A phenylalanine on one strand of the target, a PH domain-containing protein, is the most distinctive residue of the site considered here: an aromatic ring among many charged and polar side chains. The binder is an antibody Fv, with its VH and VL chains each numbered sequentially.

The target sequence is: MENNLIYSDKLVDVDDKGIRLKKYYFPLGQAKFVKFQDIFKMEKRQATLTTGKWRIWGSGNLMTWFPLDWLRPKRDIIFFIQMATQSTRIGFTVENTKAFIEAVESKDIRIENS

The starting design is: VH: QVQLQESGPGLVKPSETLSLTCTVSGFSLTPYFLHWVRQAPGKGLEWLGVIISGGITYYNTPFTSRLTISVDTSKNQFSLKLSSVTAADTAVYYCARSRYSPLDHWGQGTLVTVSS VL: EIVLTQSPDFQSVTPKEKVTITCRASQSIGSYLHWYQQKPDQSPKLLIKHASTLLSGIPSRFSGSGSGTDFTLTINSLEAEDAATYYCQQRSGNLFTFGQGTKLEIK

Backbone model:
């Protein structure tokens, strides 16, 4: 099945149904698809030591899981998804922050500053 | 057709538990956020709380100790329990749904009076 | 917590006139502000989502505008059936909040 992509980079795709996090599952890097309907809230924060700037893949405290991004330490913004269906939060980065935000917000999901 | 319908006792004694059920039809509960909102006579709308997929709940701050929202997907119902009620809890109670933020479908409302 | 403050609380208006209702948020909420109409003895009805998007079936005389902290609902030519109380609503974090309401009556 082919969905119409509204944003795509090496880390994520966004289509009309959700967000694909490409290198999500350890160790093989299988993708995870997050349906918009399963998102409770979404935030963005400055990338710092405490928000996960140096978390290349996985989780350090079992509260937030990060898909693989070798370049996360060089990025400015980390996005977080709180799922309606699980307690573990997803933290991730993208290649084009502005385009990603526009794509997601076009689907009526607010990305809050925190 | 999307429909939500509140049901429950219209009269509750002070200090007892107010219990209401919202029965839905025309949509699957799982993808939606399910809300309770109330309106005291002559007053504005007051959001009480929400239950989302997986049974996770969030409550408005004044109600965190008294409010329980639950869901029974087998019956297409979600419920409200508000403990230790007083006359201040007299209101019309609405159930409603949202996909994320706007509450796009509402029940007709049911008046609950708290009186001895 | 974000507070939504509506203005005016009450307005008596002549048919066919333009009516403007405002909603001010205590912090920026982007464009994520929604408007509801509640006629007497009825449940609220969603009119406008995301500041300016009219829902299907809502008359074109209704419009919304604004972003950030200041939002406006406009009825360009008031009809008798528009006599109602209007609420704005937003969500931030885990909390959903309503403005206090604006009641419109026909002179």
């Amino acid at each position: 099945m082919e969905n119409n992509l509204i944003y795509s980079d090496k880390l994520v795709d966004v289509d009309d149904k959700g967000i694909r996090l490409k290198k999500y599952y350890f160790p093989l890097g299988q993708a995870k698809f997050v349906k918009f309907q399963d998102i409770f809230k979404m935030e963005k924060r400055q990338a710092t030591l405490t928000t996960g700037k140096w978390r290349i893949w996985g989780s350090g405290n079992l509260m937030t899981w990060f898909p693989l991004d070798w370049l996360r330490p060089k990025r400015d913004i980390i996005f977080f998804i709180q799922m309606a269906t699980q307690s573990t939060r997803i933290g991730f980065t993208v290649e084009n922050t502005k385009a990603f935000i526009e794509a997601v917000e076009s689907k009526d999901i607010r990305i809050e500053n925190s | 057709q999307v429909q939500l319908q509140e049901s429950g006792p219209g009269l509750v004694k002070p200090s007892e538990t107010l219990s209401l059920t919202c029965t839905v039809s025309g949509f699957s509960l799982t993808p939606y956020f399910l809300h309770w909102v109330r309106q005291a006579p002559g007053k504005g709308l007051e959001w009480l709380g929400v239950i989302i997929s997986g049974g996770i709940t969030y409550y408005n701050t004044p109600f965190t100790s008294r409010l329980t929202i639950s869901v029974d997907t087998s019956k297409n119902q979600f419920s409200l329990k508000l403990s230790s009620v007083t006359a201040a809890d007299t209101a019309v109670y609405y159930c409603a749904r949202s996909r994320y933020s706007p509450l796009d479908h509402w029940g007709q409302g049911t008046l609950v009076t708290v009186s001895s | 917590e974000i507070v939504l403050t509506q203005s005016p609380d009450f307005q008596s208006v002549t048919p066919k006139e333009k009516v403007t209702i405002t909603c001010r948020a205590s912090q920026s909420i982007g464009s994520y502000l929604h408007w509801y109409q509640q006629k007497p003895d009825q449940s609220p009805k969603l009119l406008i989502k995301h500041a300016s998007t009219l829902l299907s079936g809502i008359p074109s005389r209704f419009s919304g505008s604004g972003s950030g902290t200041d939002f406006t609902l406009t009825i360009n030519s008031l009809e008798a059936e528009d006599a109602a109380t209007y609420y704005c609503q937003q969500r931030s974090g885990n909390l959903f909040t309503f403005g206090q309401g604006t009641k419109l009556e026909i002179k």

Every structure and every effect on binding described here is a computational prediction, not a measurement. Each mutant is compared with the working design, meaning the best design so far. The starting design cannot be placed reliably on the target, so its contacts are unknown.

VH Y100D replaces an aromatic residue in CDR-H3 with a short, acidic one. After this swap, is the binder predicted to bind more or less avidly? Less avidly, it seems, so Tyr100 stays. The mutant has no reliable pose either, but losing a broad ring and adding a charge that is costly to bury could both count against it.

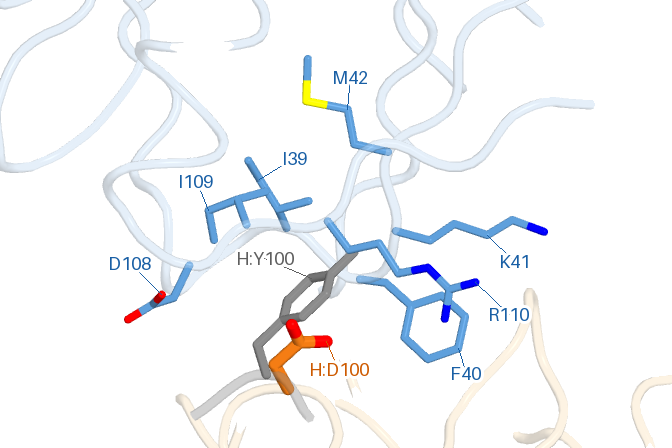
VH Y100D is shown with the old side chain gray, the new one orange, and target residues including Phe40, Ile109 and Arg110 blue. Throughout, dashed lines are the polar contacts of just the one model drawn; the discussion ignores those that don't recur across predictions.

VL R91T trades a long, positive side chain in CDR-L3 for a small, branched one. How does this mutant fare against the working design? It is predicted to fare worse and is set aside. Its position on the target is uncertain, so it is only a guess that arginine's reach or charge is missed.

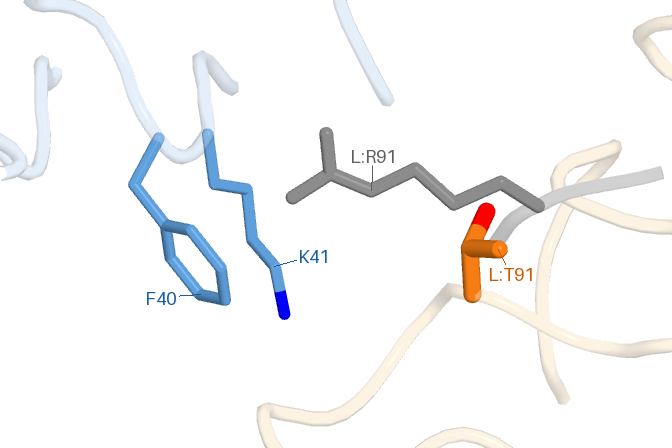
VL R91T is shown with target Phe40 and Lys41.

VH S53T keeps a hydroxyl in CDR-H2 and adds a methyl group beside it. Is the modelled effect on affinity enhancing, neutral or detrimental? Detrimental, and Ser53 remains. There are no dependable contacts to explain this, though a branched side chain may sit less comfortably in the loop.

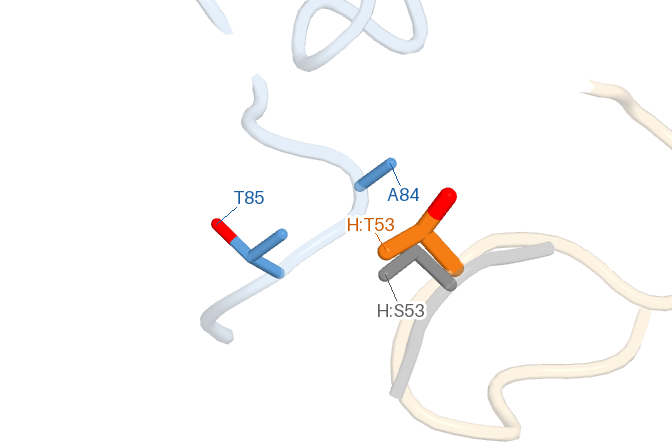
VH S53T is shown with target Ala84 and Thr85.

VL I29Y puts a large aromatic residue in place of an aliphatic one in CDR-L1. What does this do to predicted binding? It impairs it, and the swap is dropped. The pose stays unresolved. This position often points inward and supports the loop in antibodies, so tyrosine may be too bulky.

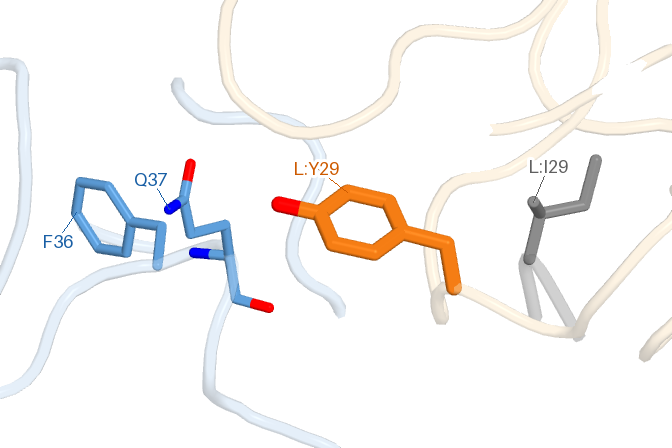
VL I29Y is shown with target Phe36 and Gln37, the old binder laid onto the new pose.

VL R91N exchanges the CDR-L3 arginine for an uncharged amide. Is this a neutral change as far as binding goes? No, it is computed to be detrimental, so Arg91 is kept. Again no trustworthy pose emerges. Threonine and asparagine can both form hydrogen bonds, which suggests that polarity alone cannot replace arginine's length or charge.

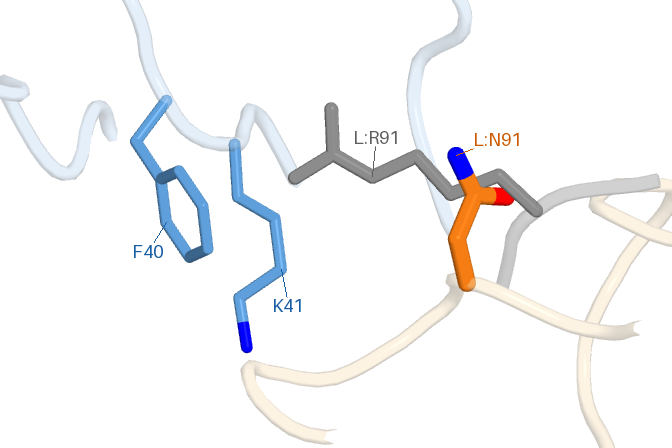
VL R91N is shown with target Phe40 and Lys41.

VH I56V shortens a hydrophobic side chain in CDR-H2 by one carbon. Is predicted binding better, worse or the same? About the same, and the working design keeps Ile56. The contacts remain unknown, but the result is in keeping with the similarity of these two branched residues.

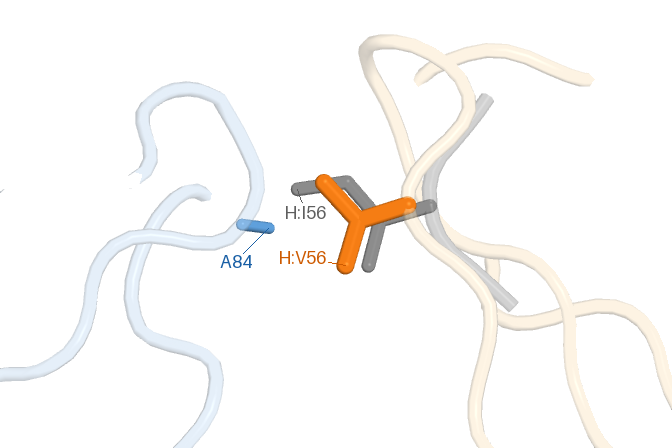
VH I56V is shown with target Ala84.

VH P31S replaces a rigid proline in CDR-H1 with a small, polar residue. Should the binder now hold the target more or less avidly? More avidly, the prediction says, and this mutant becomes the working design.

The binder now takes a credible pose, in which Ser31 only grazes target Gln37. So faint a contact hardly explains the gain. Proline restricts the backbone and lacks an amide hydrogen, so removing it may let the loop adopt a shape that suits the target.

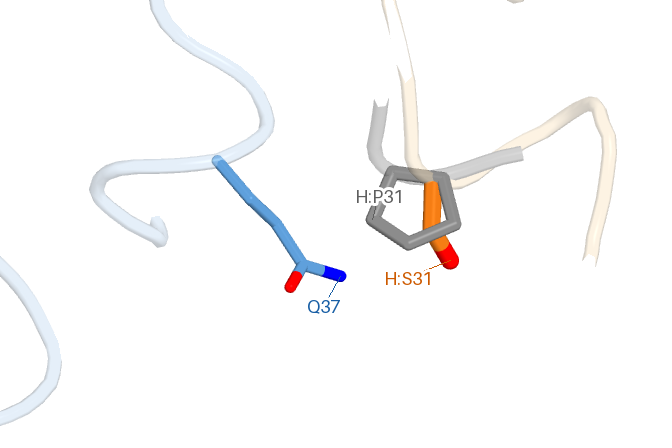
VH P31S is shown with target Gln37.

VH Y100L removes a tyrosine that, in this pose, rests against target Ile109 and hydrogen-bonds to the backbone of target Arg110. How does the mutant compare with the working design? It fares far worse in the prediction and is discarded. The binder can no longer be placed with confidence. Leucine is hydrophobic but has neither a flat ring nor a hydroxyl, so a greasy side chain alone is probably not enough here.

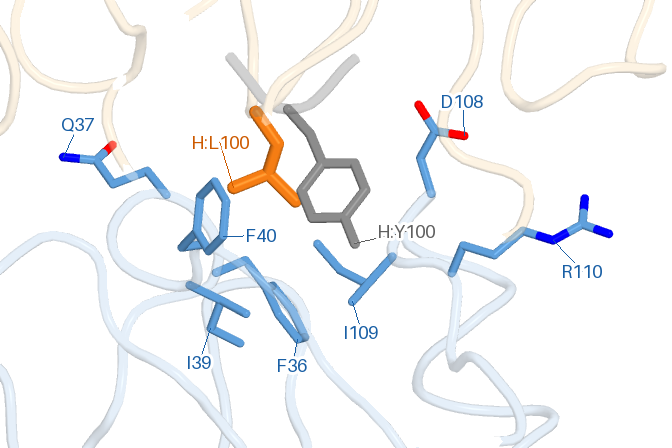
VH Y100L is shown with target residues including Ile39, Phe40, Ile109 and Arg110.

VL H50N changes a CDR-L2 histidine that lies against target Asp108. Would you class the effect on predicted affinity as enhancing, neutral or detrimental? Neutral, so His50 stays.

Asn50 hydrogen-bonds to the same aspartate. Elsewhere, VH Tyr100 gains a hydrogen bond to the backbone of target Met42 and contact with target Arg110, while VL Ser92 bonds to that arginine and VL Ile29 loses touch with it. New hydrogen bonds need not bring a net gain, perhaps because they replace bonds to water.

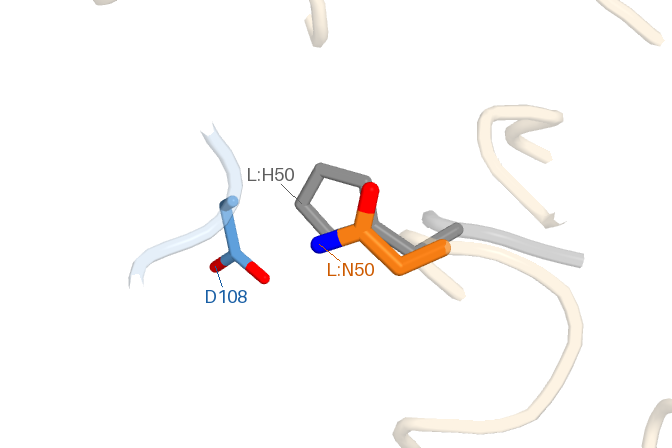
VL H50N is shown with target Asp108.

VL Y32W enlarges a CDR-L1 ring that sits against target Asp108, Ile109 and Arg110. What does the swap do to binding? It is predicted to enhance it, and Trp32 joins VH Ser31 in the working design.

The tryptophan keeps those contacts and also reaches Glu105, in a helix of the target, while VL Ser92 gains a hydrogen bond to target Arg110. The broader ring probably covers this patch more fully. Even charged residues offer carbon atoms for an aromatic face to lie on.

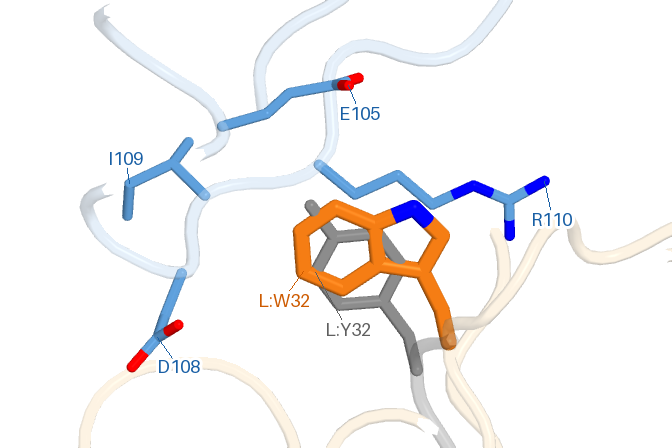
VL Y32W is shown with target Glu105, Asp108, Ile109 and Arg110.

VH F33L substitutes leucine for a CDR-H1 phenylalanine that presses against target Phe40. Is the change neutral for binding? No, it is predicted to be severely detrimental, and Phe33 is retained. The mutant has no convincing pose. Both side chains are hydrophobic, so the likely loss is the size and shape of one aromatic ring fitted against another.

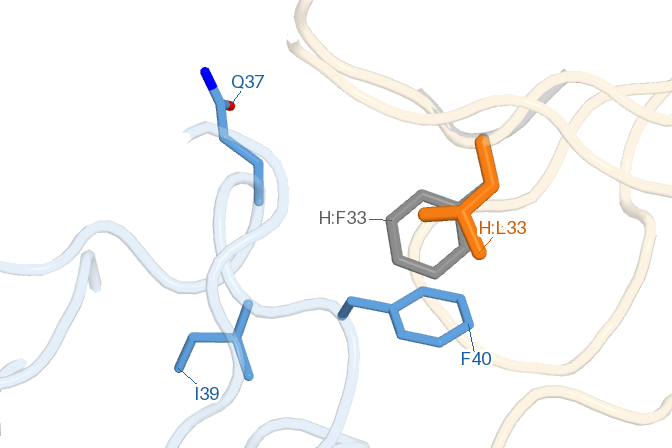
VH F33L is shown with target Gln37, Ile39 and Phe40, the mutant laid onto the earlier design's pose.

VL W32D puts aspartate where tryptophan spans target Glu105, Asp108, Ile109 and Arg110. Is this mutant expected to bind better than the working design, worse or the same? Far worse, so Trp32 stays. The binder's placement becomes uncertain again. Aspartate might in principle pair with the arginine, but it gives up the ring's surface and would bring negative charge near the target's acidic residues.

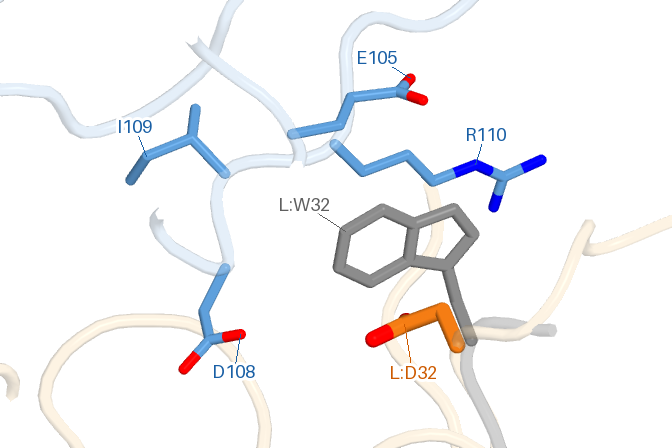
VL W32D is shown with target Glu105, Asp108, Ile109 and Arg110, the mutant laid onto the earlier design's pose.

VH R99G strips away a CDR-H3 side chain that touches and hydrogen-bonds to target Gln37. Does the modelled binder bind more or less avidly? Apparently neither; predicted binding looks unchanged, and Arg99 is kept. Gly99 makes no lasting contact with the target. The interaction with Gln37 may be worth little, since holding a long, flexible side chain still has a cost of its own.

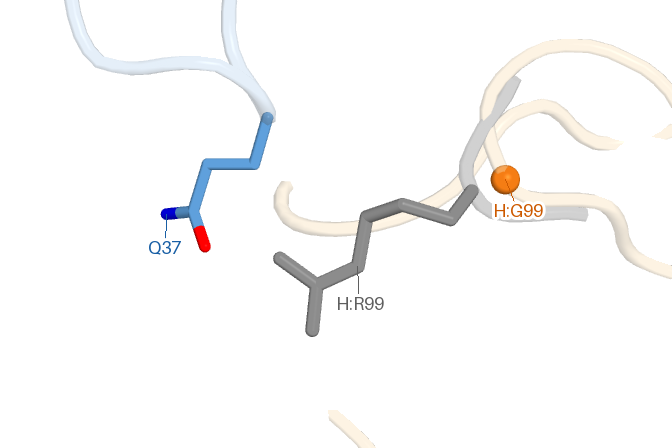
VH R99G is shown with target Gln37.

VH I52L moves the branch point of a CDR-H2 side chain that touches target Phe40 and Ala84. How does this mutant fare beside the working design? It is predicted to fare better, and Leu52 is carried forward.

Leucine touches the same target residues, while VH Tyr100 gains contact with target Ile39. With its partners unchanged, the reason is not obvious. Leucine's shape may fit more snugly and let the neighbouring loops settle closer.

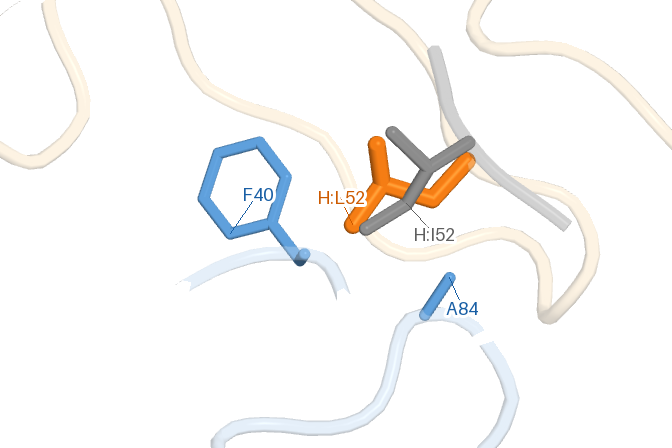
VH I52L is shown with target Phe40 and Ala84.

VH L103F enlarges a CDR-H3 residue that has no consistent contact with the target. Is the computed effect on affinity enhancing, neutral or detrimental? Neutral, and Leu103 remains. Phenylalanine does not engage the target either, and VH Tyr100 loses its contact with target Ile39 at no evident cost. Position 103 probably tolerates the swap because it lies outside the interface.

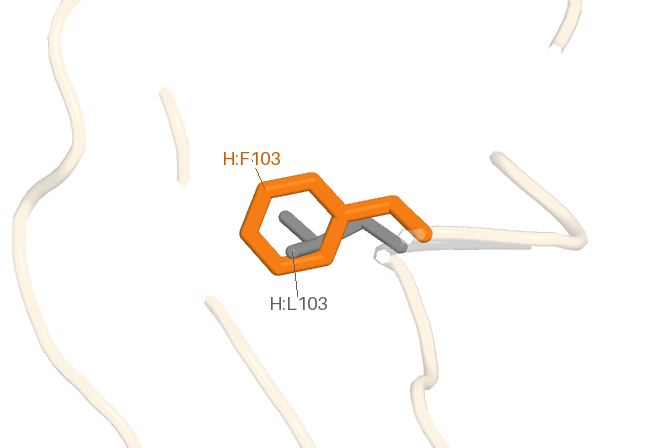
VH L103F is shown with no target residue close enough to be drawn.

VH Y100I replaces a tyrosine that by now nestles among target Ile39, Phe40, Lys41, Ile109 and Arg110, with hydrogen bonds to the backbones of target Met42 and Arg110. What happens to predicted binding? It is impaired, so Tyr100 stays.

Isoleucine touches only target Ile109, and its side chain cannot form the hydrogen bonds. Aspartate, leucine and isoleucine all fall short here, albeit in different working designs. Tyrosine's ring and polar tip together seem to bridge two stretches of the target chain, though no mutant separates their contributions.

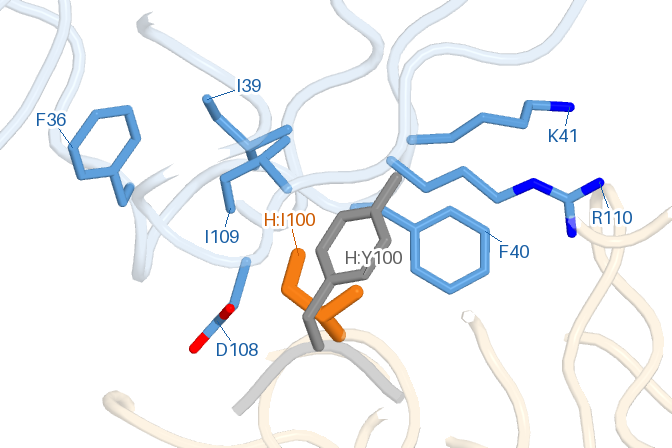
VH Y100I is shown with target residues including Ile39, Phe40, Lys41, Ile109 and Arg110.

VL W32Y restores the starting tyrosine where tryptophan covers target Glu105, Asp108, Ile109 and Arg110. With VH Leu52 now present, is this swap neutral for binding? No, it is predicted to be detrimental, and Trp32 is kept.

This time Tyr32 touches only target Arg110. The backbone of VL Ser28 gains a hydrogen bond to that arginine, but apparently this does not make up the difference. Tryptophan outranks tyrosine in both backgrounds, which supports the idea that broader coverage helps.

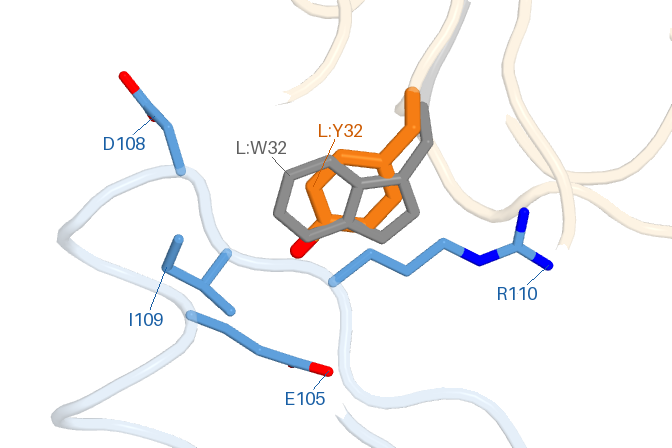
VL W32Y is shown with target Glu105, Asp108, Ile109 and Arg110.

The best design overall carries VH P31S/I52L and VL Y32W. It ranks far above the start in predicted binding, and its interface is modelled with moderate confidence.

Its sequence is: VH: QVQLQESGPGLVKPSETLSLTCTVSGFSLTSYFLHWVRQAPGKGLEWLGVILSGGITYYNTPFTSRLTISVDTSKNQFSLKLSSVTAADTAVYYCARSRYSPLDHWGQGTLVTVSS VL: EIVLTQSPDFQSVTPKEKVTITCRASQSIGSWLHWYQQKPDQSPKLLIKHASTLLSGIPSRFSGSGSGTDFTLTINSLEAEDAATYYCQQRSGNLFTFGQGTKLEIK

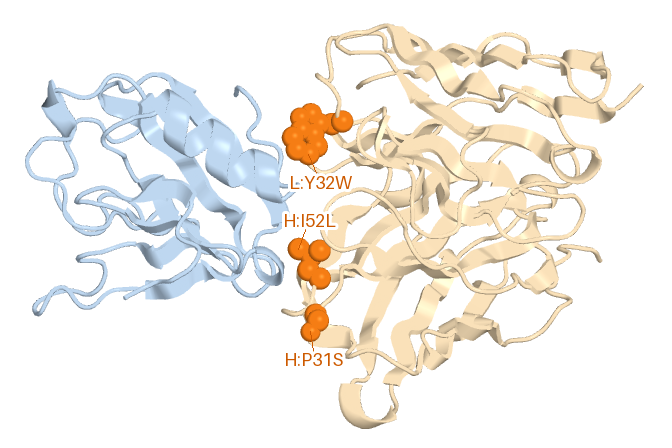
The whole final complex is shown with the target pale blue, the binder pale orange, and the side chains that differ from the start as orange spheres.

The predictions favor a binder that surrounds target Phe40, here with VH Phe33, Leu52, Tyr58 and Tyr100 and VL Arg91 and Asn94. They prefer an aromatic ring at VH 33 and leucine over isoleucine at VH 52. At VL 91 they prefer arginine, which also hydrogen-bonds to the backbone of Phe40. Tyrosine at VH 100 links this region to the target loop holding Ile109 and Arg110, and that loop is best covered by a broad tryptophan at VL 32. At VH 31 serine is favored over proline, probably for the sake of loop shape.

Polar contacts complete the modelled interface, including a salt bridge from VL Lys49 to target Asp108 and hydrogen bonds from VL Ser92 to target Arg110 and between the backbones of VH Gly54 and target Ala84, though no swap tests them. VH 56, 99 and 103 and VL 50 each tolerate the one alternative tried. The predictions argue against extra bulk at VH 53 or VL 29 and short polar residues at VL 91. Above all, they argue against replacing the rings at VH 33, VH 100 and VL 32 with smaller, nonaromatic side chains.